The target is the Pyrobaculum protein annotated as "Conserved within P. aerophilum".

Target sequence: MRKYVILLGIGGVGKTTLVYRLAGIVNPPAPTKRPGIYRVFAKGEWYYILDVPGQYVNDIVDTVSRIIHIFFDRALLVYDLTRADTLYALYEIAEKLCLYHKCLSAAEIWVVGNKRDLAARLGVEHKPDLSKLNAQRYVKISAIYDPLERLMELLP

Starting nanobody, numbered sequentially along its chain: DVQLVESGGGLVQPGGSLRLSCAASGFTFGSYTMGWFRQAPGKEREFIGAIDSSGDSTFYAVSVKGRFTISRDNSKNTLYLQMNSLRPEDTAVYYCAADRDLFRILTDDPDYWGQGTLVTVSS

The two are predicted to dock like this:
Amino acid sequence: MRKYVILLGIGGVGKTTLVYRLAGIVNPPAPTKRPGIYRVFAKGEWYYILDVPGQYVNDIVDTVSRIIHIFFDRALLVYDLTRADTLYALYEIAEKLCLYHKCLSAAEIWVVGNKRDLAARLGVEHKPDLSKLNAQRYVKISAIYDPLERLMELLP
Amino acid sequence: DVQLVESGGGLVQPGGSLRLSCAASGFTFGSYTMGWFRQAPGKEREFIGAIDSSGDSTFYAVSVKGRFTISRDNSKNTLYLQMNSLRPEDTAVYYCAADRDLFRILTDDPDYWGQGTLVTVSS
Repeated sequence: MRKYVILLGIGGVGKTTLVYRLAGIVNPPAPTKRPGIYRVFAKGEWYYILDVPGQYVNDIVDTVSRIIHIFFDRALLVYDLTRADTLYALYEIAEKLCLYHKCLSAAEIWVVGNKRDLAARLGVEHKPDLSKLNAQRYVKISAIYDPLERLMELLP
Repeated sequence: DVQLVESGGGLVQPGGSLRLSCAASGFTFGSYTMGWFRQAPGKEREFIGAIDSSGDSTFYAVSVKGRFTISRDNSKNTLYLQMNSLRPEDTAVYYCAADRDLFRILTDDPDYWGQGTLVTVSS
């Protein structure tokens, strides 16, 4: 059985590192402006991850609004635990989709606070308001340092 | 010259099933991603499902997930749509589409379109 995940967050949150770890990509190709589709085998199942590119909120909103009708088993909303602007970007993405298009939906929506290692070193951590994102769960990770099996828990 | 020809449309009762086919020619079928779309009278075209060139990745619109199944047979250059548990709101002209880039299918912007086949779901 195949399961589908959409992955979004503005630039600099470590989203690409996460997807490459999950997909087992060692020598990644040069970045493109197009969404990437990554096939991941985990927990005895195939997962298909749509990675939404974009440095800024409007880039993400533009892409997501065009695919809002596609079914996903999980949406992973990624921010940097040490940077409040990346969390507020998630709120703005969700708000703009609801206001001007269609609210973000998936079977489940999870918020992922990345860079747990850096947050611990700096003593800085921004906690999300899950209700603003219609999210069911919040998970903190280090995409760089967490073992692969912990990262695989993000998959449904 | 690229051609996509849909077939298998017709009249079916609610709760029924129907299988659409799309015969493709004029390109290397196994190198292309494919999609199904539909357009009801007076409405905008709606994405139904997409499938990558190998058949390994499939995506579905929320409105059809669990009821419709997209598949392909690269040896026959044919795309399929199995439609189960049909409802009156599934009434539309159904189109197949092709693009080398799966994301263009997912975002309603494929290069190539078929002419469509009518599906009517009515009691």

All structures and binding outcomes here are computed predictions, untested by experiment.

The first variant carries L102R and T107P in the binder's CDR3. Leu102 rests against target Ile37, while Thr107 touches target Arg66 and hydrogen-bonds to it through the backbone. Predicted affinity goes down, and the starting design remains the incumbent. No reliable bound structure emerges, but a charge beside a hydrophobic residue and a proline constraining the loop are both plausible costs.

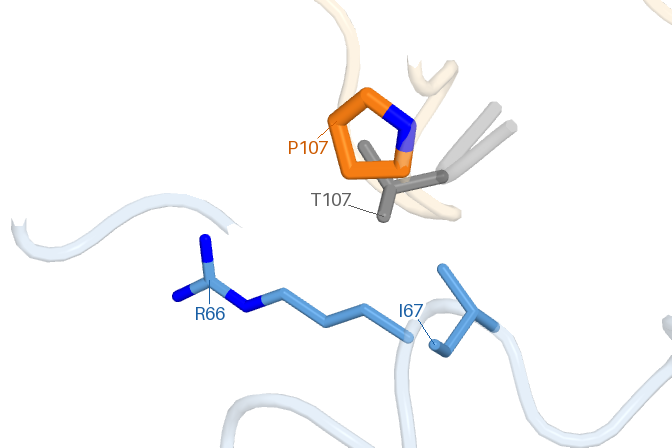
T107P near target Arg66 and Ile67, with the old side chain gray, the new one orange and target residues blue. Dashes in these pictures mark polar contacts in a single prediction; the text follows the consensus of the predictions, so the two can differ.

F59Y adds a hydroxyl to a CDR2 ring that sits against target Tyr4, Ile37 and Ile70. The mutation appears to impair predicted binding and is dropped. The pose is uncertain, though this largely nonpolar patch may accommodate a hydroxyl poorly.

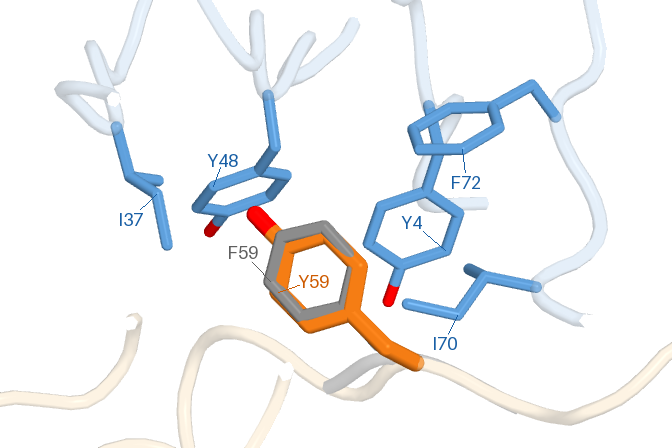
F59Y among target Tyr4, Ile37, Tyr48, Ile70 and Phe72.

D101R, L106F and T107V change CDR3 residues that respectively form a salt bridge with target Arg34, touch target Ile70 and contact target Arg66. This binder is predicted to engage less tightly than the incumbent. Its placement is unresolved, so charge repulsion at position 101 and crowding at 106 are only possible explanations.

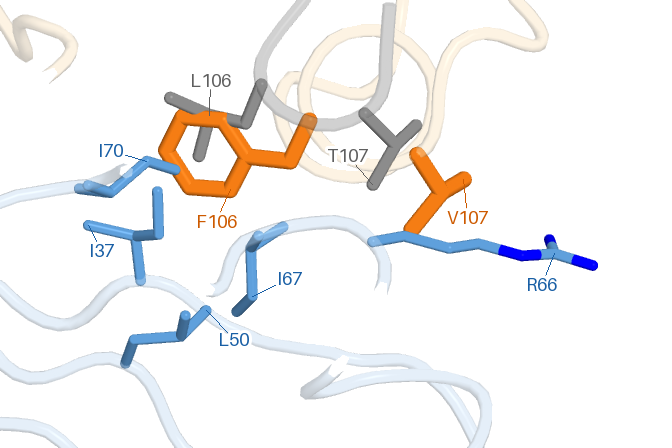
L106F and T107V near target Ile37, Leu50, Arg66, Ile67 and Ile70.

Next come S57I and P110G. Ser57 in CDR2 touches target Tyr48, while Pro110 in CDR3 has no lasting target contact. Predicted affinity rises, and this variant becomes the incumbent. Ile57 reaches target Ile37 as well as Tyr48, and binder Asp109 gains a salt bridge with target Arg66. Better hydrophobic coverage could explain the gain, as could a loop freed by Gly110, which itself stays off the target.

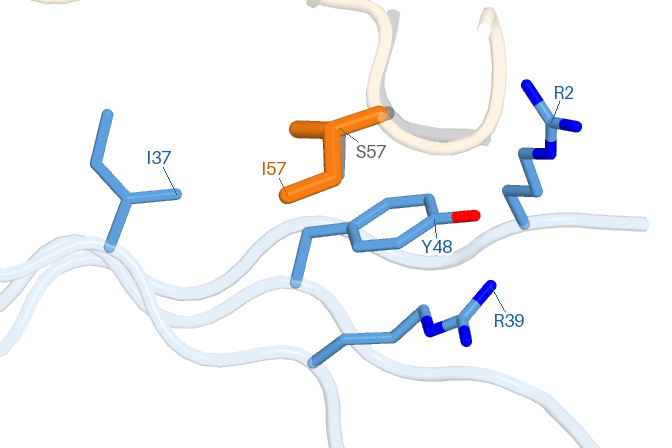
S57I beside target Arg2, Ile37, Arg39 and Tyr48.

T107L enlarges the CDR3 side chain lying against target Arg66. It appears to impair modelled binding, so the incumbent stands. Leu107 touches target Arg66 and Ile67 and makes a backbone hydrogen bond to that arginine. These contacts do not explain the decline.

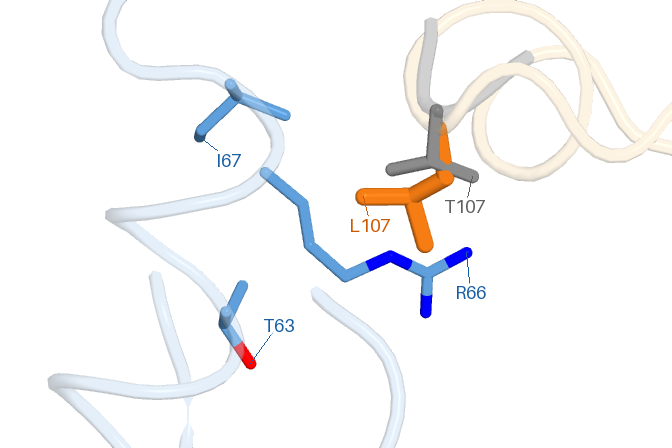
T107L near target Thr63, Arg66 and Ile67.

G55S, I57V and D101T arrive together. Binder Gly55 grazes target Arg2, Ile57 covers target Ile37 and Tyr48, and Asp101 pairs with target Arg34. The variant is expected to hold less tightly than the incumbent. Ser55 makes a backbone hydrogen bond to target Arg2 and Val57 keeps the isoleucine's partners, but Thr101 loses steady contact. The missing salt bridge may outweigh the gains, which include binder Phe59 reaching target Phe72.

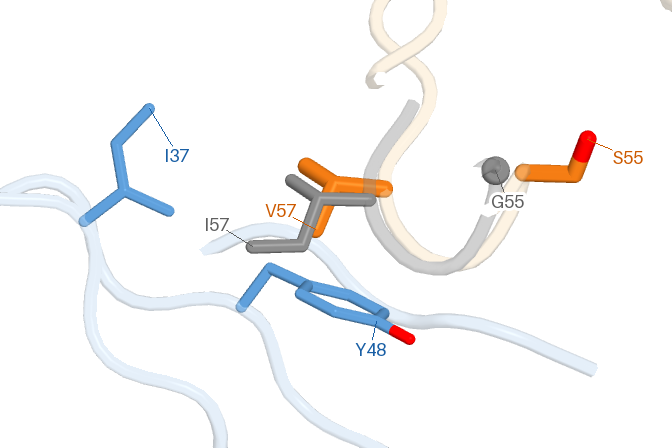
I57V and G55S with target Ile37 and Tyr48.

T107L returns, now with D108G. Binder Thr107 lies against target Arg66, and Asp108 has no stable partner on the target. Computed affinity goes up, and both mutations are kept. Leu107 still meets target Arg66, binder Ile57 gains target Arg39, and binder Phe103 leaves target Ile67. Since T107L alone loses against the same incumbent, D108G makes the difference here. Gly108 has no steady contact either, so it probably acts through loop shape or the removal of charge.

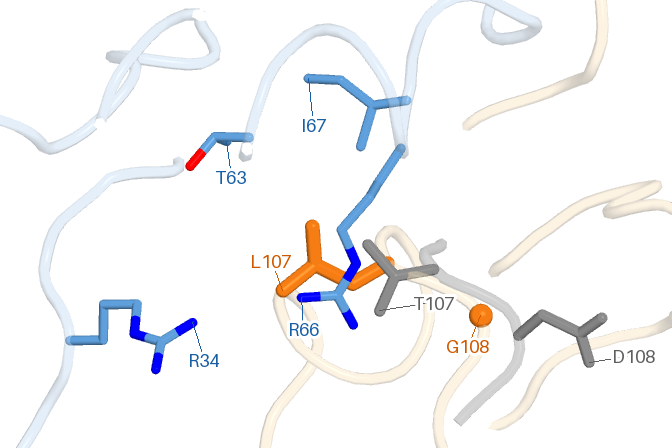
T107L and D108G near target Arg34, Thr63, Arg66 and Ile67.

L107D puts a negative charge where the binder's leucine meets target Arg66. The mutation appears to impair predicted binding severely and is discarded. Asp107 does form a salt bridge with that arginine, but binder Asp109 loses its own. Contacts from binder Ile57 to target Arg39 and from binder Lys65 to target Tyr4 also vanish. The new ion pair seems merely to replace an existing one while sacrificing nonpolar surface.

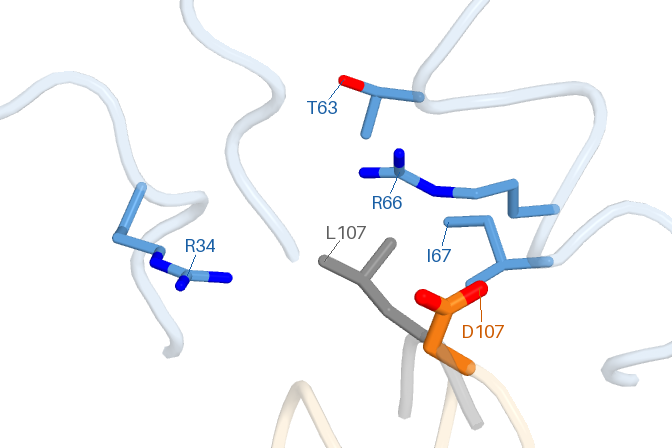
L107D near target Arg34, Thr63, Arg66 and Ile67.

D56E and F59W enlarge two CDR2 residues. Asp56 has a salt bridge with target Arg39 and a backbone hydrogen bond to target Tyr48, while Phe59 nestles among target Tyr4, Ile37, Ile70 and Phe72. This binder is predicted to engage far less tightly than the incumbent. Glu56 preserves the aspartate's interactions, whereas Trp59 trades target Ile37 for Tyr48 and Leu50. The larger ring may fit poorly, although neither mutation is tested alone.

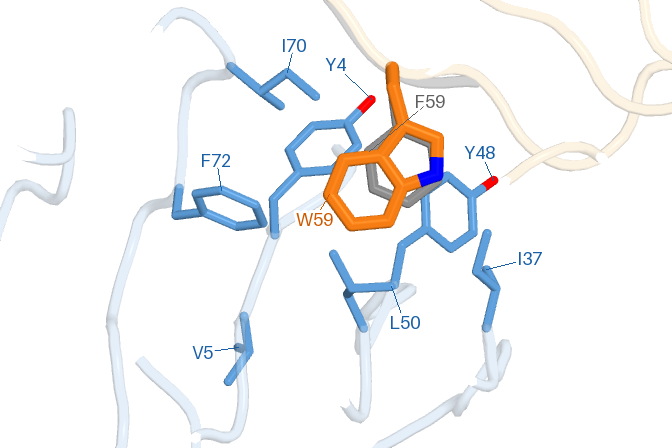
F59W among target Tyr4, Ile37, Tyr48, Leu50, Ile70 and Phe72.

F59L, D101G and D109T alter that same binder phenylalanine, an aspartate now only brushing target Arg34, and the aspartate paired with target Arg66. Predicted affinity falls sharply, and none is kept. Without a dependable pose, the loss of aromatic packing and of acidic partners for the arginines is only a likely cause.

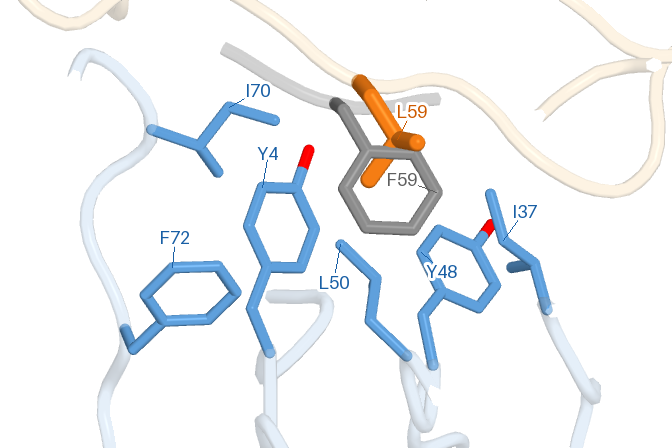
F59L among target Tyr4, Ile37, Tyr48, Leu50, Ile70 and Phe72.

S54D, D56G and I57S all fall in CDR2. Ser54 has no persistent contact, Asp56 engages target Arg39 and Tyr48, and Ile57 lies across both of those and target Ile37. The set appears to impair modelled binding greatly. Asp54 takes over the salt bridge and Gly56 keeps the backbone hydrogen bond, but Ser57 touches only target Tyr48. Relocating the charge apparently cannot make up for the lost packing.

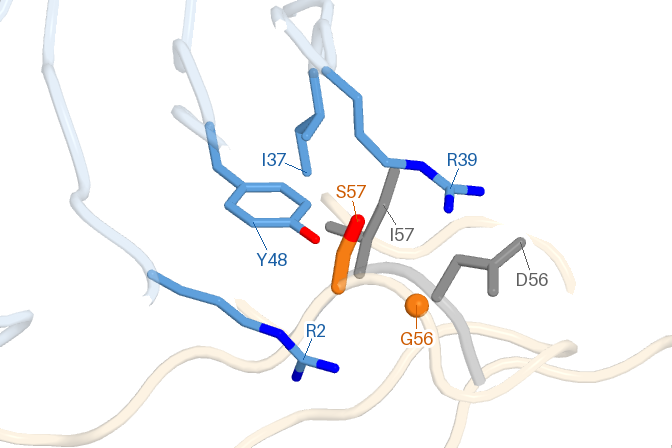
D56G and I57S beside target Arg2, Ile37, Arg39 and Tyr48.

F103S removes a CDR3 ring that contacts target Ile37, Leu50, Pro53 and Thr63. The binder bearing it is predicted to engage more tightly than the incumbent and replaces it. Ser103 sits against target Arg34 and Pro35, binder Leu107 gains those same partners, and binder Arg104 reaches target Arg34. A smaller residue probably lets CDR3 settle against this target loop.

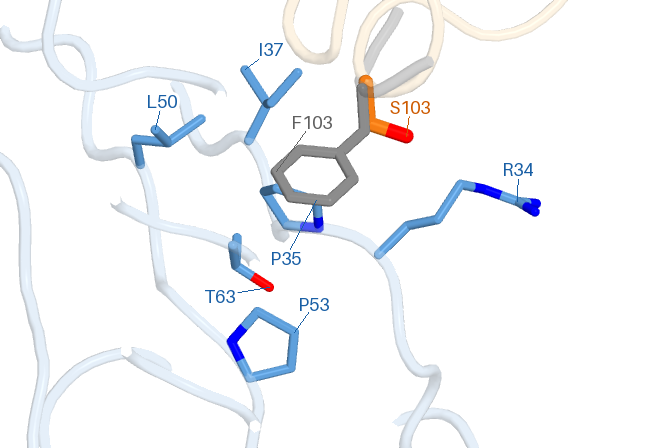
F103S with target Arg34, Pro35, Ile37, Leu50, Pro53 and Thr63.

T33S, T58S and R104N place a mutation in each CDR. Thr33 makes no steady contact, Thr58 hydrogen-bonds to target Arg2 and Tyr4, and Arg104 lies against target Arg34. Computed affinity rises, and all three are carried forward. Ser33 stays off the target, Ser58 keeps only the backbone bond to target Tyr4, and Asn104 hydrogen-bonds to target Arg34. Framework Phe47 also gains target His69. Relief of repulsion between arginines is a plausible reason, but no variant isolates it.

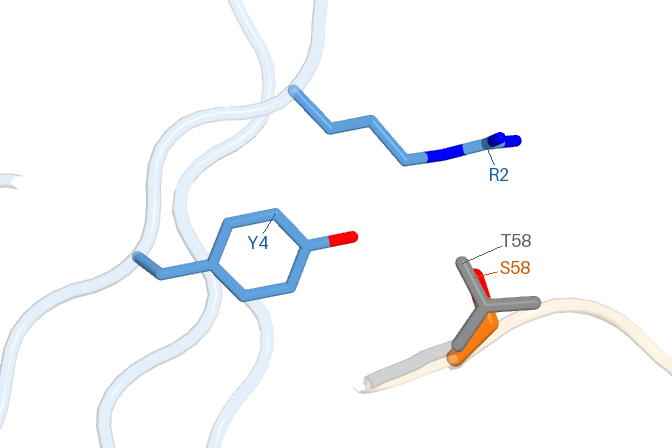
T58S beside target Arg2 and Tyr4.

D56R, D101I and S103N replace the binder aspartates paired with target Arg39 and Arg34, and the serine on target Pro35. Together they appear to impair predicted binding, leaving the incumbent in place. Arg56 brings a like charge close to target Arg39, and Ile101 scarcely reaches target Arg34. Asn103 hydrogen-bonds to the backbone of target Pro35, probably too little to repay the lost salt bridges.

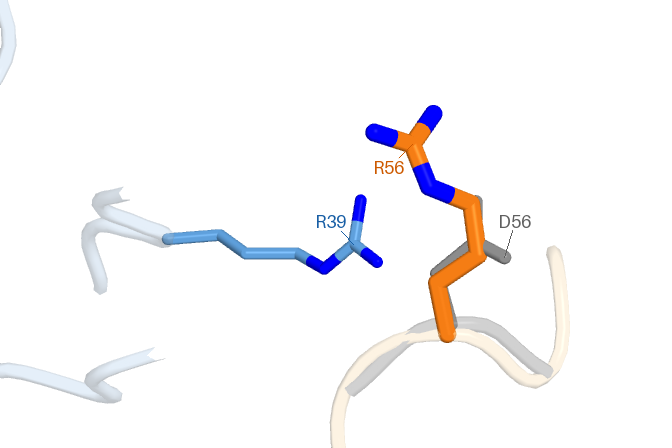
D56R beside target Arg39.

L107T restores the original threonine where the binder's leucine now spans target Pro35 and Arg66. This variant is expected to bind less tightly than the incumbent. Thr107 retains only target Arg66, suggesting that leucine's reach is useful in the remodelled CDR3, although it was no advantage in the earlier loop.

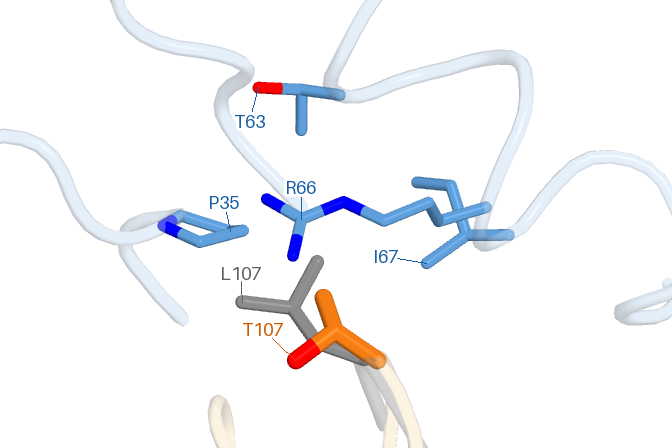
L107T near target Pro35, Thr63, Arg66 and Ile67.

I57L and D109E change the binder isoleucine covering target Ile37, Arg39 and Tyr48, and the aspartate paired with target Arg66. Predicted affinity goes down, and neither is kept. Glu109 bridges to target Arg34 as well as Arg66, but Leu57 loses target Ile37 and binder Asp56 no longer packs against target Arg39. The altered branching at position 57 may cost more than the added ion pair returns.

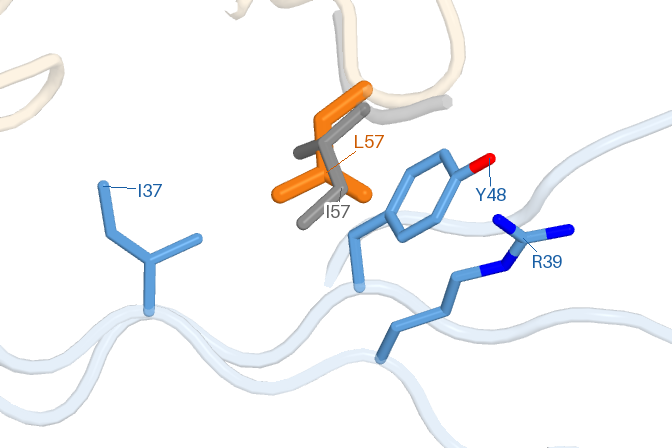
I57L beside target Ile37, Arg39 and Tyr48.

The best design overall carries T33S, S57I, T58S, F103S, R104N, T107L, D108G and P110G. It is predicted to bind far better than the start, with a confidently modelled interface.

Final sequence: DVQLVESGGGLVQPGGSLRLSCAASGFTFGSYSMGWFRQAPGKEREFIGAIDSSGDISFYAVSVKGRFTISRDNSKNTLYLQMNSLRPEDTAVYYCAADRDLSNILLGDGDYWGQGTLVTVSS

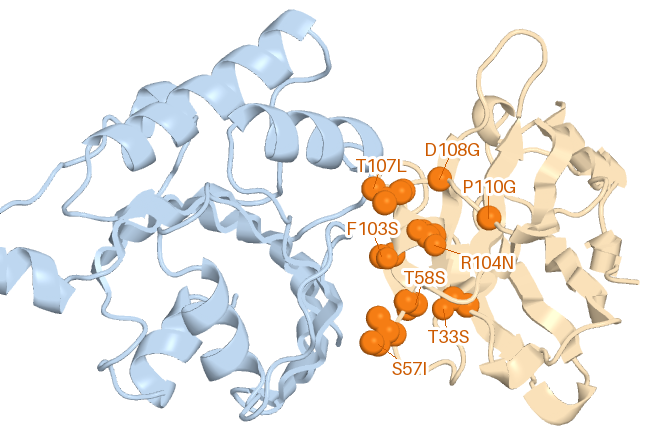
The final complex, with the target pale blue, the binder pale orange and side chains that differ from the start as orange spheres.

The predictions favor a binder that covers the target's hydrophobic surface with closely fitting side chains. In CDR2, this means phenylalanine at 59, against target Tyr4, Ile37 and Ile70, and isoleucine at 57, across target Ile37, Arg39 and Tyr48. Binder Leu102 and Leu106 add packing around target Ile37. The framework contributes too, with Phe47 on target His69 and Ile70, and Lys65 on target Tyr4 and Phe71. Backbone hydrogen bonds join binder positions 58, 60 and 62 to target Tyr4, Phe71 and His69, respectively.

Around this patch, the models favor acidic or polar partners for the target's arginines: binder Asp56 for Arg39, binder Asp101 and Asn104 for Arg34, and binder Asp109 for Arg66. CDR3 does best with a small serine at 103 and, once glycine occupies 108, leucine at 107.

The predictions disfavor tyrosine at binder position 59 and aspartate at 107. On the weaker evidence of combined mutations, they also disfavor tryptophan or leucine at 59, replacing Ile57, and removing or reversing the charges that face the target's arginines.